# Mutating an antibody Fv against a DUF3467 domain-containing protein

The target was a DUF3467 domain-containing protein from Rhodospirillales.

Target sequence: MADEQLDEHFVELVSSVSHANGVFRVTLGQQVEAGTTRPVTRLLIPANQLQAVLRGVADGANEIREKLQSQAKDDAKDDGDDGDDKKKTASSRKPAAKK

Starting Fv, numbered sequentially along each chain: VH: QVQLPESGPRLVKPSETLSLTCSVSGESIDEYLSDWTWIRQHPGKGLEWIGNIDGNEYKYYSPSLKTRLTISIDTSKNQFYLRLNSATAADTAVYYCARQTRILEPRVLGLHKMDVWGQGTTVTVSS VL: DIVMTQSPLSLPVTPGEPASISCRSSQSELESWFPITYDWYLQKPGQSPQLLIYLVSKRASGVPDRFSGSGSGTYFTLKISRVEAEDVGVYYCMQGSIYSRTFGQGTKVEIK

Predicted structure:
Amino acid sequence: MADEQLDEHFVELVSSVSHANGVFRVTLGQQVEAGTTRPVTRLLIPANQLQAVLRGVADGANEIREKLQSQAKDDAKDDGDDGDDKKKTASSRKPAAKK
Amino acid sequence: QVQLPESGPRLVKPSETLSLTCSVSGESIDEYLSDWTWIRQHPGKGLEWIGNIDGNEYKYYSPSLKTRLTISIDTSKNQFYLRLNSATAADTAVYYCARQTRILEPRVLGLHKMDVWGQGTTVTVSS
Amino acid sequence: DIVMTQSPLSLPVTPGEPASISCRSSQSELESWFPITYDWYLQKPGQSPQLLIYLVSKRASGVPDRFSGSGSGTYFTLKISRVEAEDVGVYYCMQGSIYSRTFGQGTKVEIK
């Protein structure tokens, strides 16, 4: 059945894309220094499925983003009872990598 | 040289279906690097994206037109089509077809550029 | 629900002088978890639009190097280092994603 554990790879970016014979080779990697990447794994995607794969990832991510935004609104409504700690501003709720 | 002439009736009566054809030459319409797009321009106004379709019939439509809009493809004729039901005077515009070519940059995989445009065809919706 | 706002809407220029057009994206796309492109198109009088710049700053094939794009976040600029008579027309910025495309309202560039 489907009890087997899948291999998992931590990746941060797409490091290269090539195609030949109707197949895209999408290399996923990590940034190790400014301007330098290390390949981690490679996906082989039939060319006529590339858009469907990319849209599937985007649709899934967007559904999660919308659910998290709805949860944040619900949590903000519920905070009124304990009012003891202040929430940070909206800018501090987001990833602030450049701050 | 890729060319994208648009064709179809210049005059459409209100409530009828606006139907246009884009004929693609110089490239196969099922090329996996390209999507096919409709854009319009109302008189004296700017550009408005209508929707697009790829060779696998995967589609995206502008939300404002989605309920009246059908985009379809016929790979055997190397053509793609626009149908906009229940036309009104607000649909009077120049209609363009365009090619969206996939950007093969790793960090932006999945994005396209509209690098080839048709000459445009004017459609008037009037009694 | 993206709005792309261009400034100025009308830009009279003198040949040989620089020109600059700006474009601002509304806030609803600032939180995108997927890639976005920002493009510039030129529609010369009586012609179809043509691609000038994609991905903020990349020139399309055949576009002269006097055209340059820049920007980040929600604010983007097209610059023409020295305007030529053939550069007249309406310039559009556009935001594109895997789902949709949204054009700005256009900037009409004319020789004065």

All structures and binding outcomes described here were predicted by computer, and none was measured in an experiment.

## Heavy-chain contacts with the target's strands and helix

The first candidate, heavy Pro106Val + light Glu31Tyr, reduced predicted binding relative to the starting design. Heavy Pro106, in CDR-H3, had rested on the target strand formed by Val14, Ser15 and Ser16, while light Glu31, in CDR-L1, had no stable contact. The candidate could not be placed reliably on the target. Proline's rigid ring may have shaped the loop to fit the strand, but neither mutation was isolated.

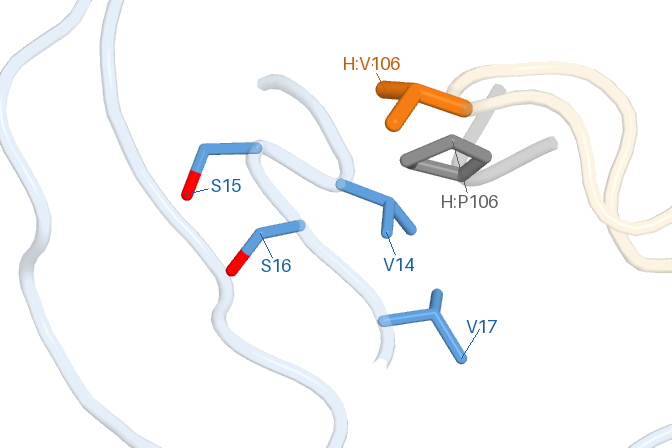
Heavy Pro106Val beside target Val14 to Val17, with the old side chain in gray, the new one in orange and target residues in blue. Each close-up shows one of several predicted models, with close polar atoms joined by dashes; some don't hold up in repeat predictions, and the text doesn't count them.

With heavy Tyr60Trp + Pro106Leu + Leu109Tyr, predicted affinity decreased. Heavy Tyr60, in CDR-H2, had lain against target Arg55, and heavy Leu109, in CDR-H3, had occupied a hydrophobic patch of target Val17, Val26, Leu50 and Leu54. All three replacements were larger, so crowding was plausible, although no dependable structure emerged to show it.

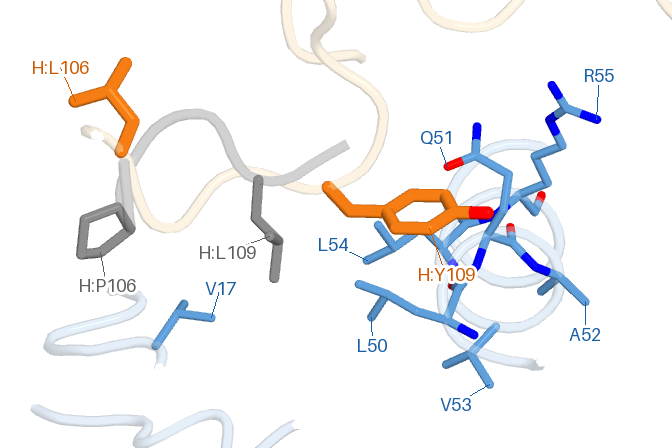
Heavy Leu109Tyr + Pro106Leu, overlaid on the earlier design's pose, near target Val17 and Leu50 to Arg55.

Heavy Tyr60Phe + light Phe34Leu left predicted binding about unchanged and was not kept. The binder shifted, but heavy Phe60 still lay against target Arg55, suggesting that the tyrosine hydroxyl was dispensable at this stage. In CDR-L1, the smaller light Leu34 retained phenylalanine's contact with target Ala58 and lost the one with Asn62.

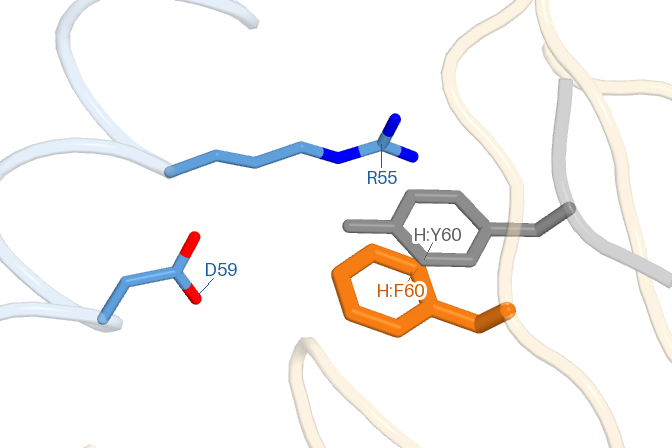
Heavy Tyr60Phe with target Arg55 and Asp59.

For heavy Tyr32Val + Asn56Lys, predicted affinity stayed much the same. In CDR-H1, valine kept tyrosine's contact with target Ala47 but gave up Phe24 and His19, including a hydrogen bond to the latter. In CDR-H2, lysine leaned on target Asn48 where asparagine had hydrogen-bonded to its backbone. Heavy Leu104 also left target Phe24. These contacts seemed replaceable, but the starting design remained the running best.

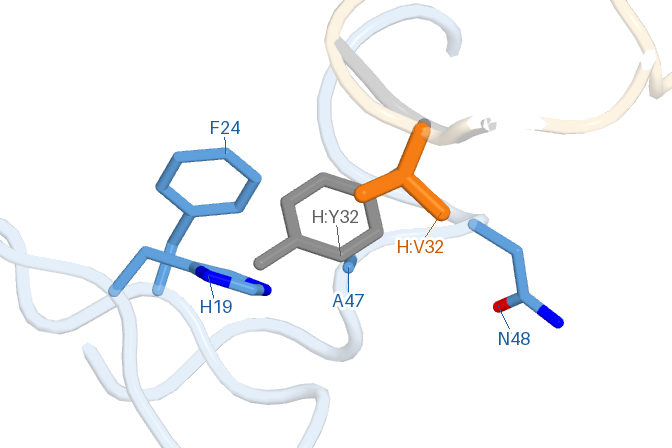
Heavy Tyr32Val with target His19, Phe24, Ala47 and Asn48.

Heavy Asn56Leu + Tyr58Thr + Leu104Lys was predicted to diminish binding. The original residues had met target Asn48, Arg55 and Phe24, respectively, and the new arrangement was uncertain. Leucine could not offer a side-chain hydrogen bond, threonine lacked a broad ring to lay against arginine, and lysine brought charge to a hydrophobic contact. Any of these might have contributed.

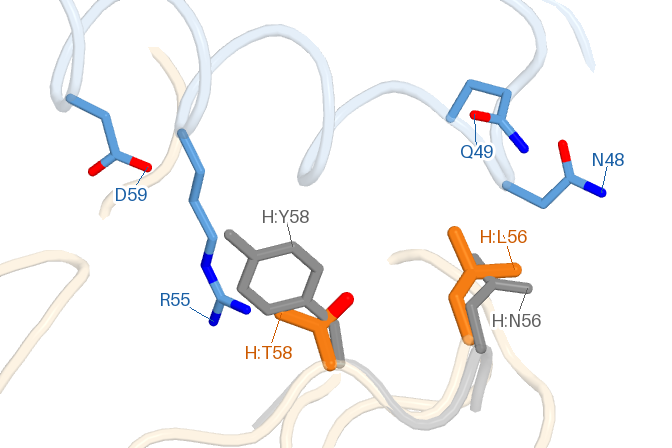
Heavy Tyr58Thr + Asn56Leu, overlaid on the earlier design's pose, near target Asn48, Gln49, Arg55 and Asp59.

Predicted binding was reduced by heavy Tyr60Glu + heavy Pro106Thr + light Trp33Ser. Light Trp33, in CDR-L1, had covered Ala61, Ile64 and Arg65 on the target helix, a surface far too wide for serine. The heavy mutations also removed rings from target Arg55 and the strand. Lost packing was a reasonable explanation, though the new contacts could not be resolved.

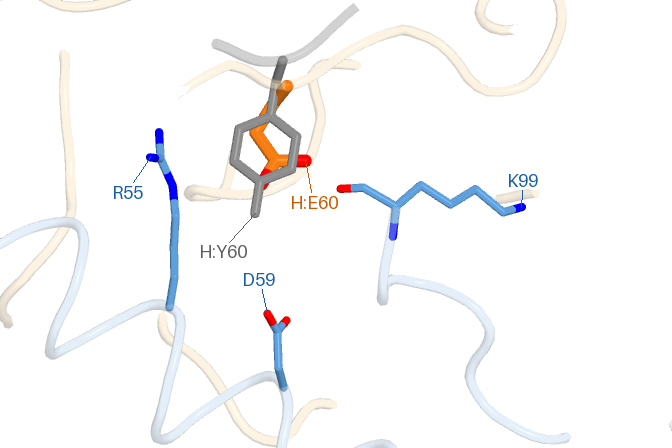
Heavy Tyr60Glu with target Arg55, Asp59 and Lys99.

The single mutation heavy Leu109Trp decreased predicted affinity. Leucine had fitted between target Val17 and Val26 on the strands and Leu50 and Leu54 on the helix, whereas tryptophan yielded no trustworthy complex. Both side chains are hydrophobic, so size and shape probably mattered here, a reading consistent with the earlier candidate that carried tyrosine at this position.

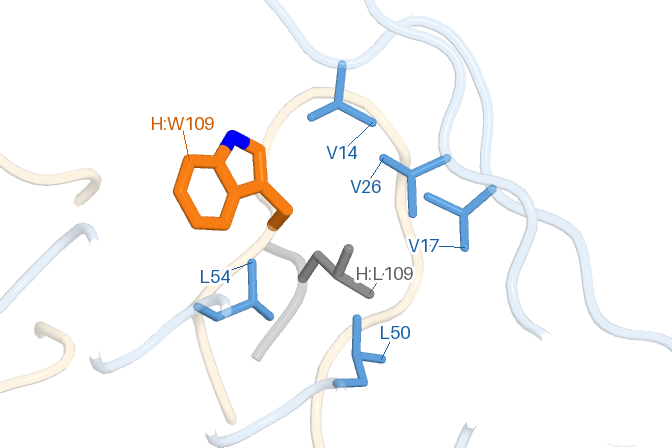
Heavy Leu109Trp among target Val14, Val17, Val26, Leu50 and Leu54.

## The loops along the target helix

Light Tyr38Val, in CDR-L1, reduced predicted binding. The tyrosine had no lasting contact with the target, and the valine candidate's placement was unclear, so contacts did not explain the result. An indirect effect on neighboring loops was possible.

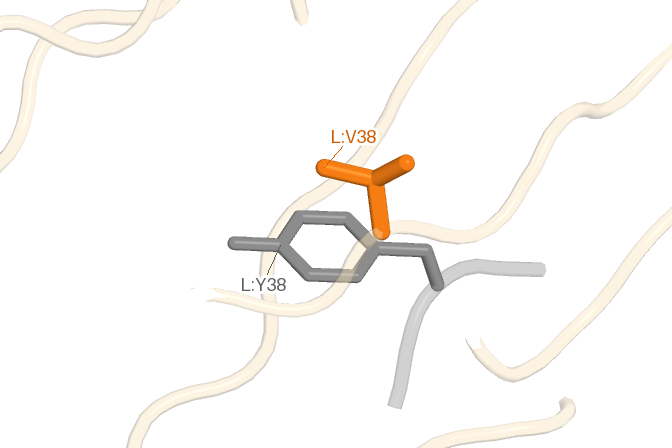
Light Tyr38Val, with no target residue near enough to draw.

Heavy Ser34Ile + light Tyr99His improved predicted binding and became the running best. In CDR-L3, histidine kept a hydrogen bond to target Asp59 and packing against Ala58, and it reached Asn62. It gave up tyrosine's packing on Asp59 and bonds to the helix backbone. Heavy Ile34 only grazed target Gln51, where serine had made no stable contact.

Nearby, heavy Leu33 settled onto target Phe24 and Leu50, and heavy Tyr60 onto target Asp59. Heavy Tyr32 lost its bond to target His19 and its contact with Phe24, and heavy Leu109 left target Val26. The gain may have come from rearranged CDR-H1 packing, from a compact polar ring suiting the helix, or from both.

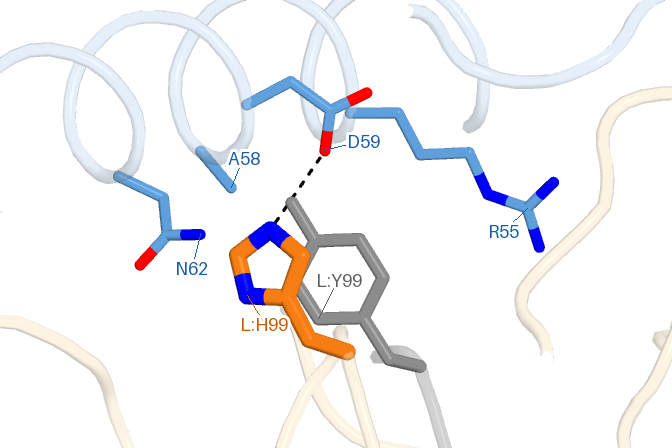
Light Tyr99His with target Arg55, Ala58, Asp59 and Asn62.

Predicted affinity decreased sharply with heavy Leu33Thr + heavy Asp35Ser + light Ile98Phe. Heavy Leu33 had supplied the newly gained hydrophobic contacts, heavy Asp35 a salt bridge to target Arg55, and light Ile98 packing against target Leu54, Arg55 and Ala58. No reliable complex was obtained. Serine could not preserve the charge pair, threonine offered less nonpolar surface, and phenylalanine may have crowded the helix.

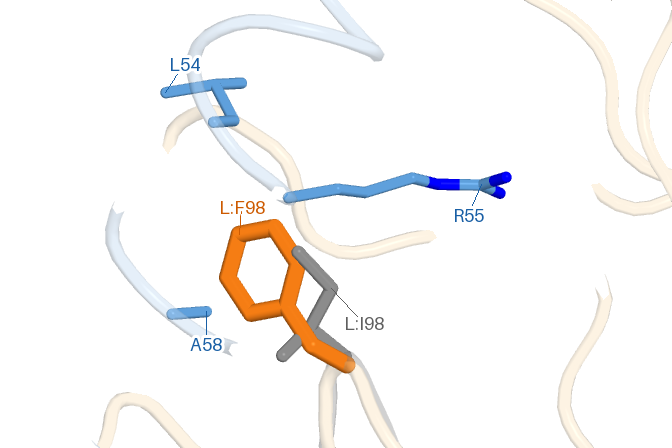
Light Ile98Phe, overlaid on the earlier design's pose, with target Leu54, Arg55 and Ala58.

Heavy His112Lys + light Glu31Asp + light Ser97Asn was predicted to boost binding, and all three mutations were carried forward. Light Asp31 formed a salt bridge with target Arg65 that the longer glutamate had not made. Heavy Lys112 kept histidine's hydrogen bond to target Gln51, though it put a positive charge near Arg55. Light position 97 made no steady contact in either form.

Heavy Tyr32 gained a backbone hydrogen bond with target Gln51, while heavy Asp35 and Arg102 lost their bonds to it. Heavy Arg102 now met target Phe24, and heavy Arg107 met target Leu13. The salt bridge was an appealing explanation, but its share could not be separated.

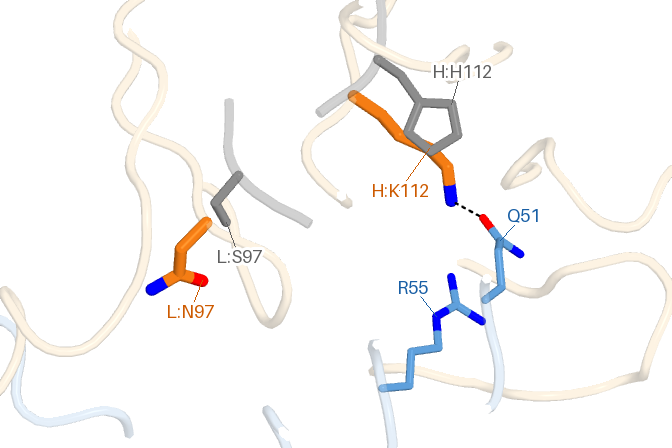
Heavy His112Lys + light Ser97Asn with target Gln51 and Arg55.

Heavy Asp35Ser + light Asp31Glu + light Phe34Glu greatly reduced predicted binding. It altered the partners of both target Arg55 and Arg65, and replaced a ring that had spread across target Ala58, Ala61, Asn62 and Arg65. The resulting geometry was uncertain, but a carboxylate would probably be poorly accommodated against the two alanines, adding to the loss of the Arg55 salt bridge.

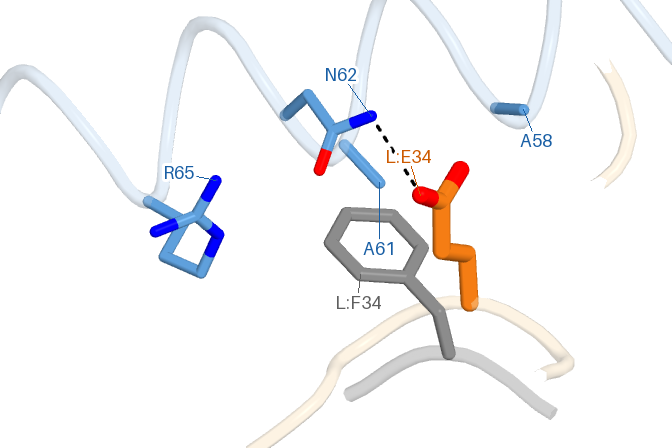
Light Phe34Glu with target Ala58, Ala61, Asn62 and Arg65.

With light Asp31Gly + Trp33Phe, predicted affinity fell steeply. Glycine removed the charge paired with target Arg65 and may have loosened CDR-L1. Phenylalanine offered a smaller ring where tryptophan had spanned target Ile64, Arg65 and Leu68. The complex could not be modelled with confidence, and either change could have been responsible.

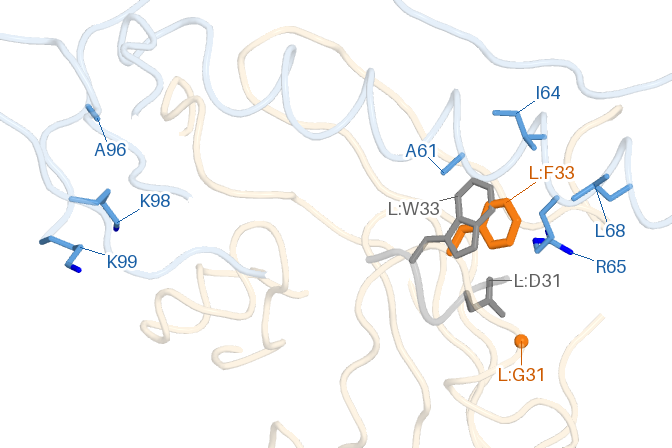
Light Trp33Phe + Asp31Gly with target residues including Ala61, Ile64, Arg65 and Leu68.

Heavy Pro106Val + light Phe34Leu + light His99Tyr was predicted to diminish binding substantially. The proline had touched target Val14 and Ser16, while both light residues had lain against target Ala58 and Asn62. Their replacements could not be located reliably. Light Leu34 had been tolerated in an earlier pairing and light Tyr99 was the starting residue, so suspicion fell partly on losing the proline, without proof.

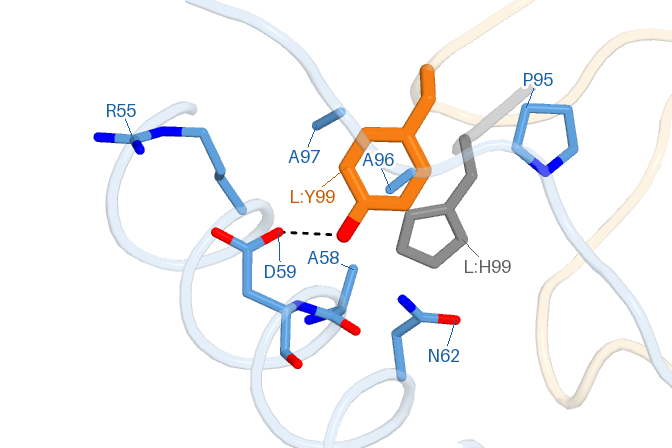
Light His99Tyr with target residues including Arg55, Ala58, Asp59 and Asn62.

## CDR-H3 and its surroundings

Heavy Tyr32Asp + Tyr60Thr + Arg102Tyr decreased predicted affinity. Heavy Asp32 still touched target Ala47 and Asn48 but lacked the backbone bond to Gln51. Heavy Thr60 hydrogen-bonded to target Arg55, replacing tyrosine's packing on Arg55 and Asp59 and its bond to Asp59. Heavy Tyr102 lay on target Gln51 and Leu54 instead of Phe24. The binder also shifted and light Asp31 lost its salt bridge, so the cost may have been spread across the interface.

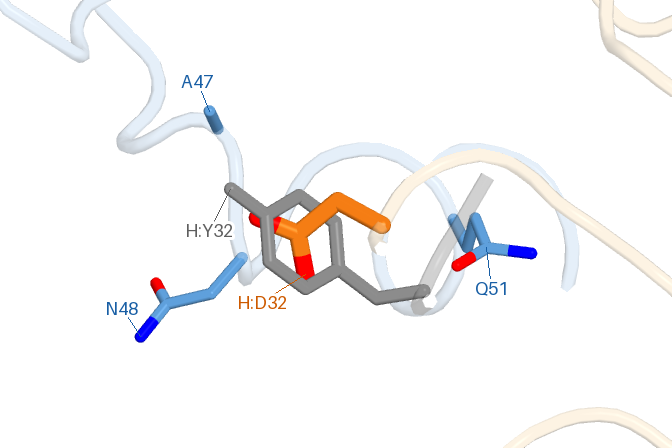
Heavy Tyr32Asp with target Ala47, Asn48 and Gln51.

Light Arg101Tyr, in CDR-L3, reduced predicted binding by a wide margin. Neither side chain contacted the target steadily, yet the binder moved. Heavy Leu33, Arg102 and Arg107 lost their packing on target Leu50, Phe24 and Leu13, respectively. A new hydrogen bond from heavy Arg102 to target Gln51 and a contact between light Trp33 and target Ala61 apparently did not compensate.

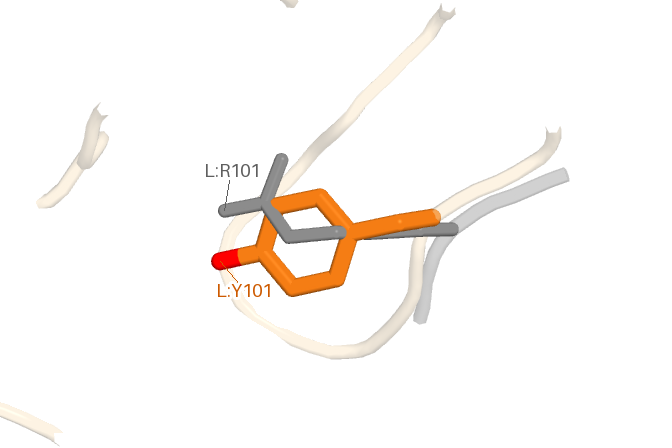
Light Arg101Tyr, with no target residue within drawing range.

Predicted affinity increased with heavy Arg102Met, which gave the next running best. Arginine had leaned on target Phe24, whereas methionine lay against Gln51 and Leu54. As the binder shifted, heavy Leu104 took up target Phe24, and heavy Pro106 added target Ser15 and Val17. A flexible, uncharged side chain seemed to suit this partly hydrophobic site, outweighing the contacts lost by heavy Tyr32, heavy Arg107 and light Leu30. Tyrosine had reached the same two target residues, but its companion mutations had obscured its own effect.

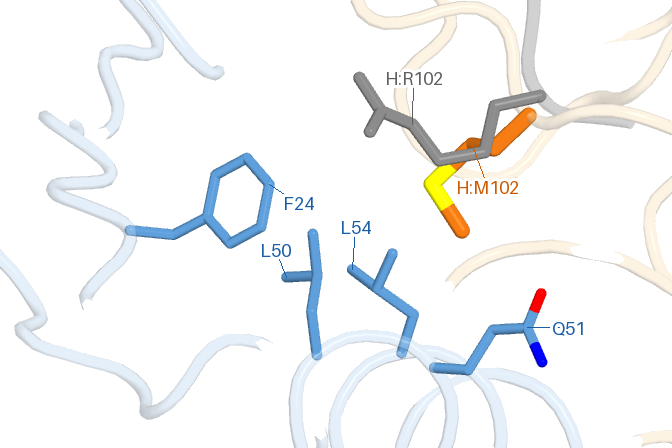
Heavy Arg102Met with target Phe24, Leu50, Gln51 and Leu54.

Heavy Val108Ser + light Tyr38Val + light Arg101Tyr improved predicted binding and was retained. None of these positions had a stable target contact before or after, so direct contacts offered no explanation. Each light mutation had been unfavorable alone in an earlier design. Their effect may have depended on each other, on heavy Ser108, or on intervening changes such as heavy Met102.

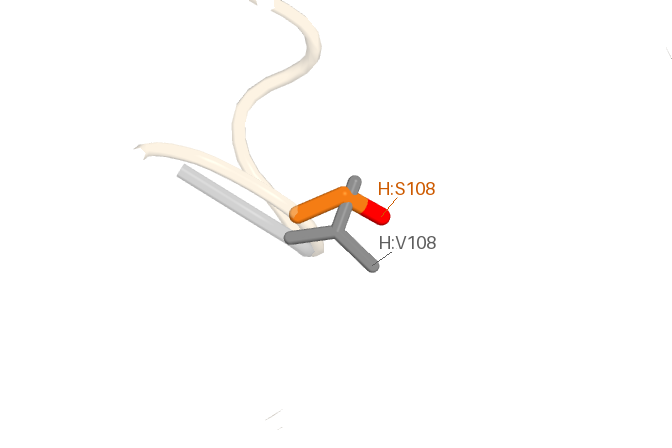
Heavy Val108Ser, with no target residue close enough to show.

## The whole interface

The best design overall had far higher predicted affinity than the start, and its interface was modelled with confidence. It carried heavy Ser34Ile + Arg102Met + Val108Ser + His112Lys and light Glu31Asp + Tyr38Val + Ser97Asn + Tyr99His + Arg101Tyr.

Final Fv: VH: QVQLPESGPRLVKPSETLSLTCSVSGESIDEYLIDWTWIRQHPGKGLEWIGNIDGNEYKYYSPSLKTRLTISIDTSKNQFYLRLNSATAADTAVYYCARQTMILEPRSLGLKKMDVWGQGTTVTVSS VL: DIVMTQSPLSLPVTPGEPASISCRSSQSELDSWFPITVDWYLQKPGQSPQLLIYLVSKRASGVPDRFSGSGSGTYFTLKISRVEAEDVGVYYCMQGNIHSYTFGQGTKVEIK

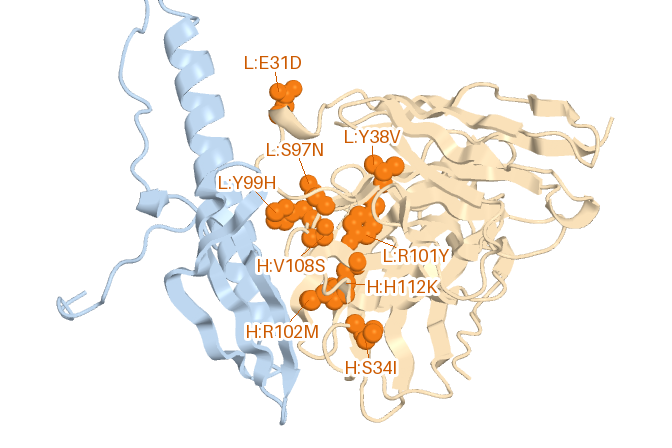
The final complex, with the target in pale blue, the binder in pale orange and side chains that differ from the start as orange spheres.

The predictions favored moderately sized nonpolar side chains where the target's strands met its helix. Heavy Leu33, Met102, Leu104 and Leu109 together covered target Val17, Phe24, Val26, Leu50 and Leu54, with heavy Pro106 along the strand. Around target Gln51 and Arg55, they favored acids and aromatic rings: heavy Asp35 and Asp54 bonded to both residues, and heavy Tyr58 and Tyr60 lay against the arginine. Heavy Lys112, bonded to target Gln51, was tolerated despite its charge.

Farther along the helix, the preferred set was aliphatic light Ile98, light His99 bonding to target Asp59, and broad rings at light Trp33 and Phe34. Light Asp31 belonged to a favorable combination, although its salt bridge was not among the final contacts.

The predictions argued against tryptophan at heavy 109. Less directly, because these changes came in groups, they disfavored replacing heavy Pro106, removing the charge of heavy Asp35, shrinking light Trp33, or placing charge at heavy 104 or light 34. They supported light Val38 and Tyr101 only in the final combination, so even positions without target contacts had to be judged in the design that carried them.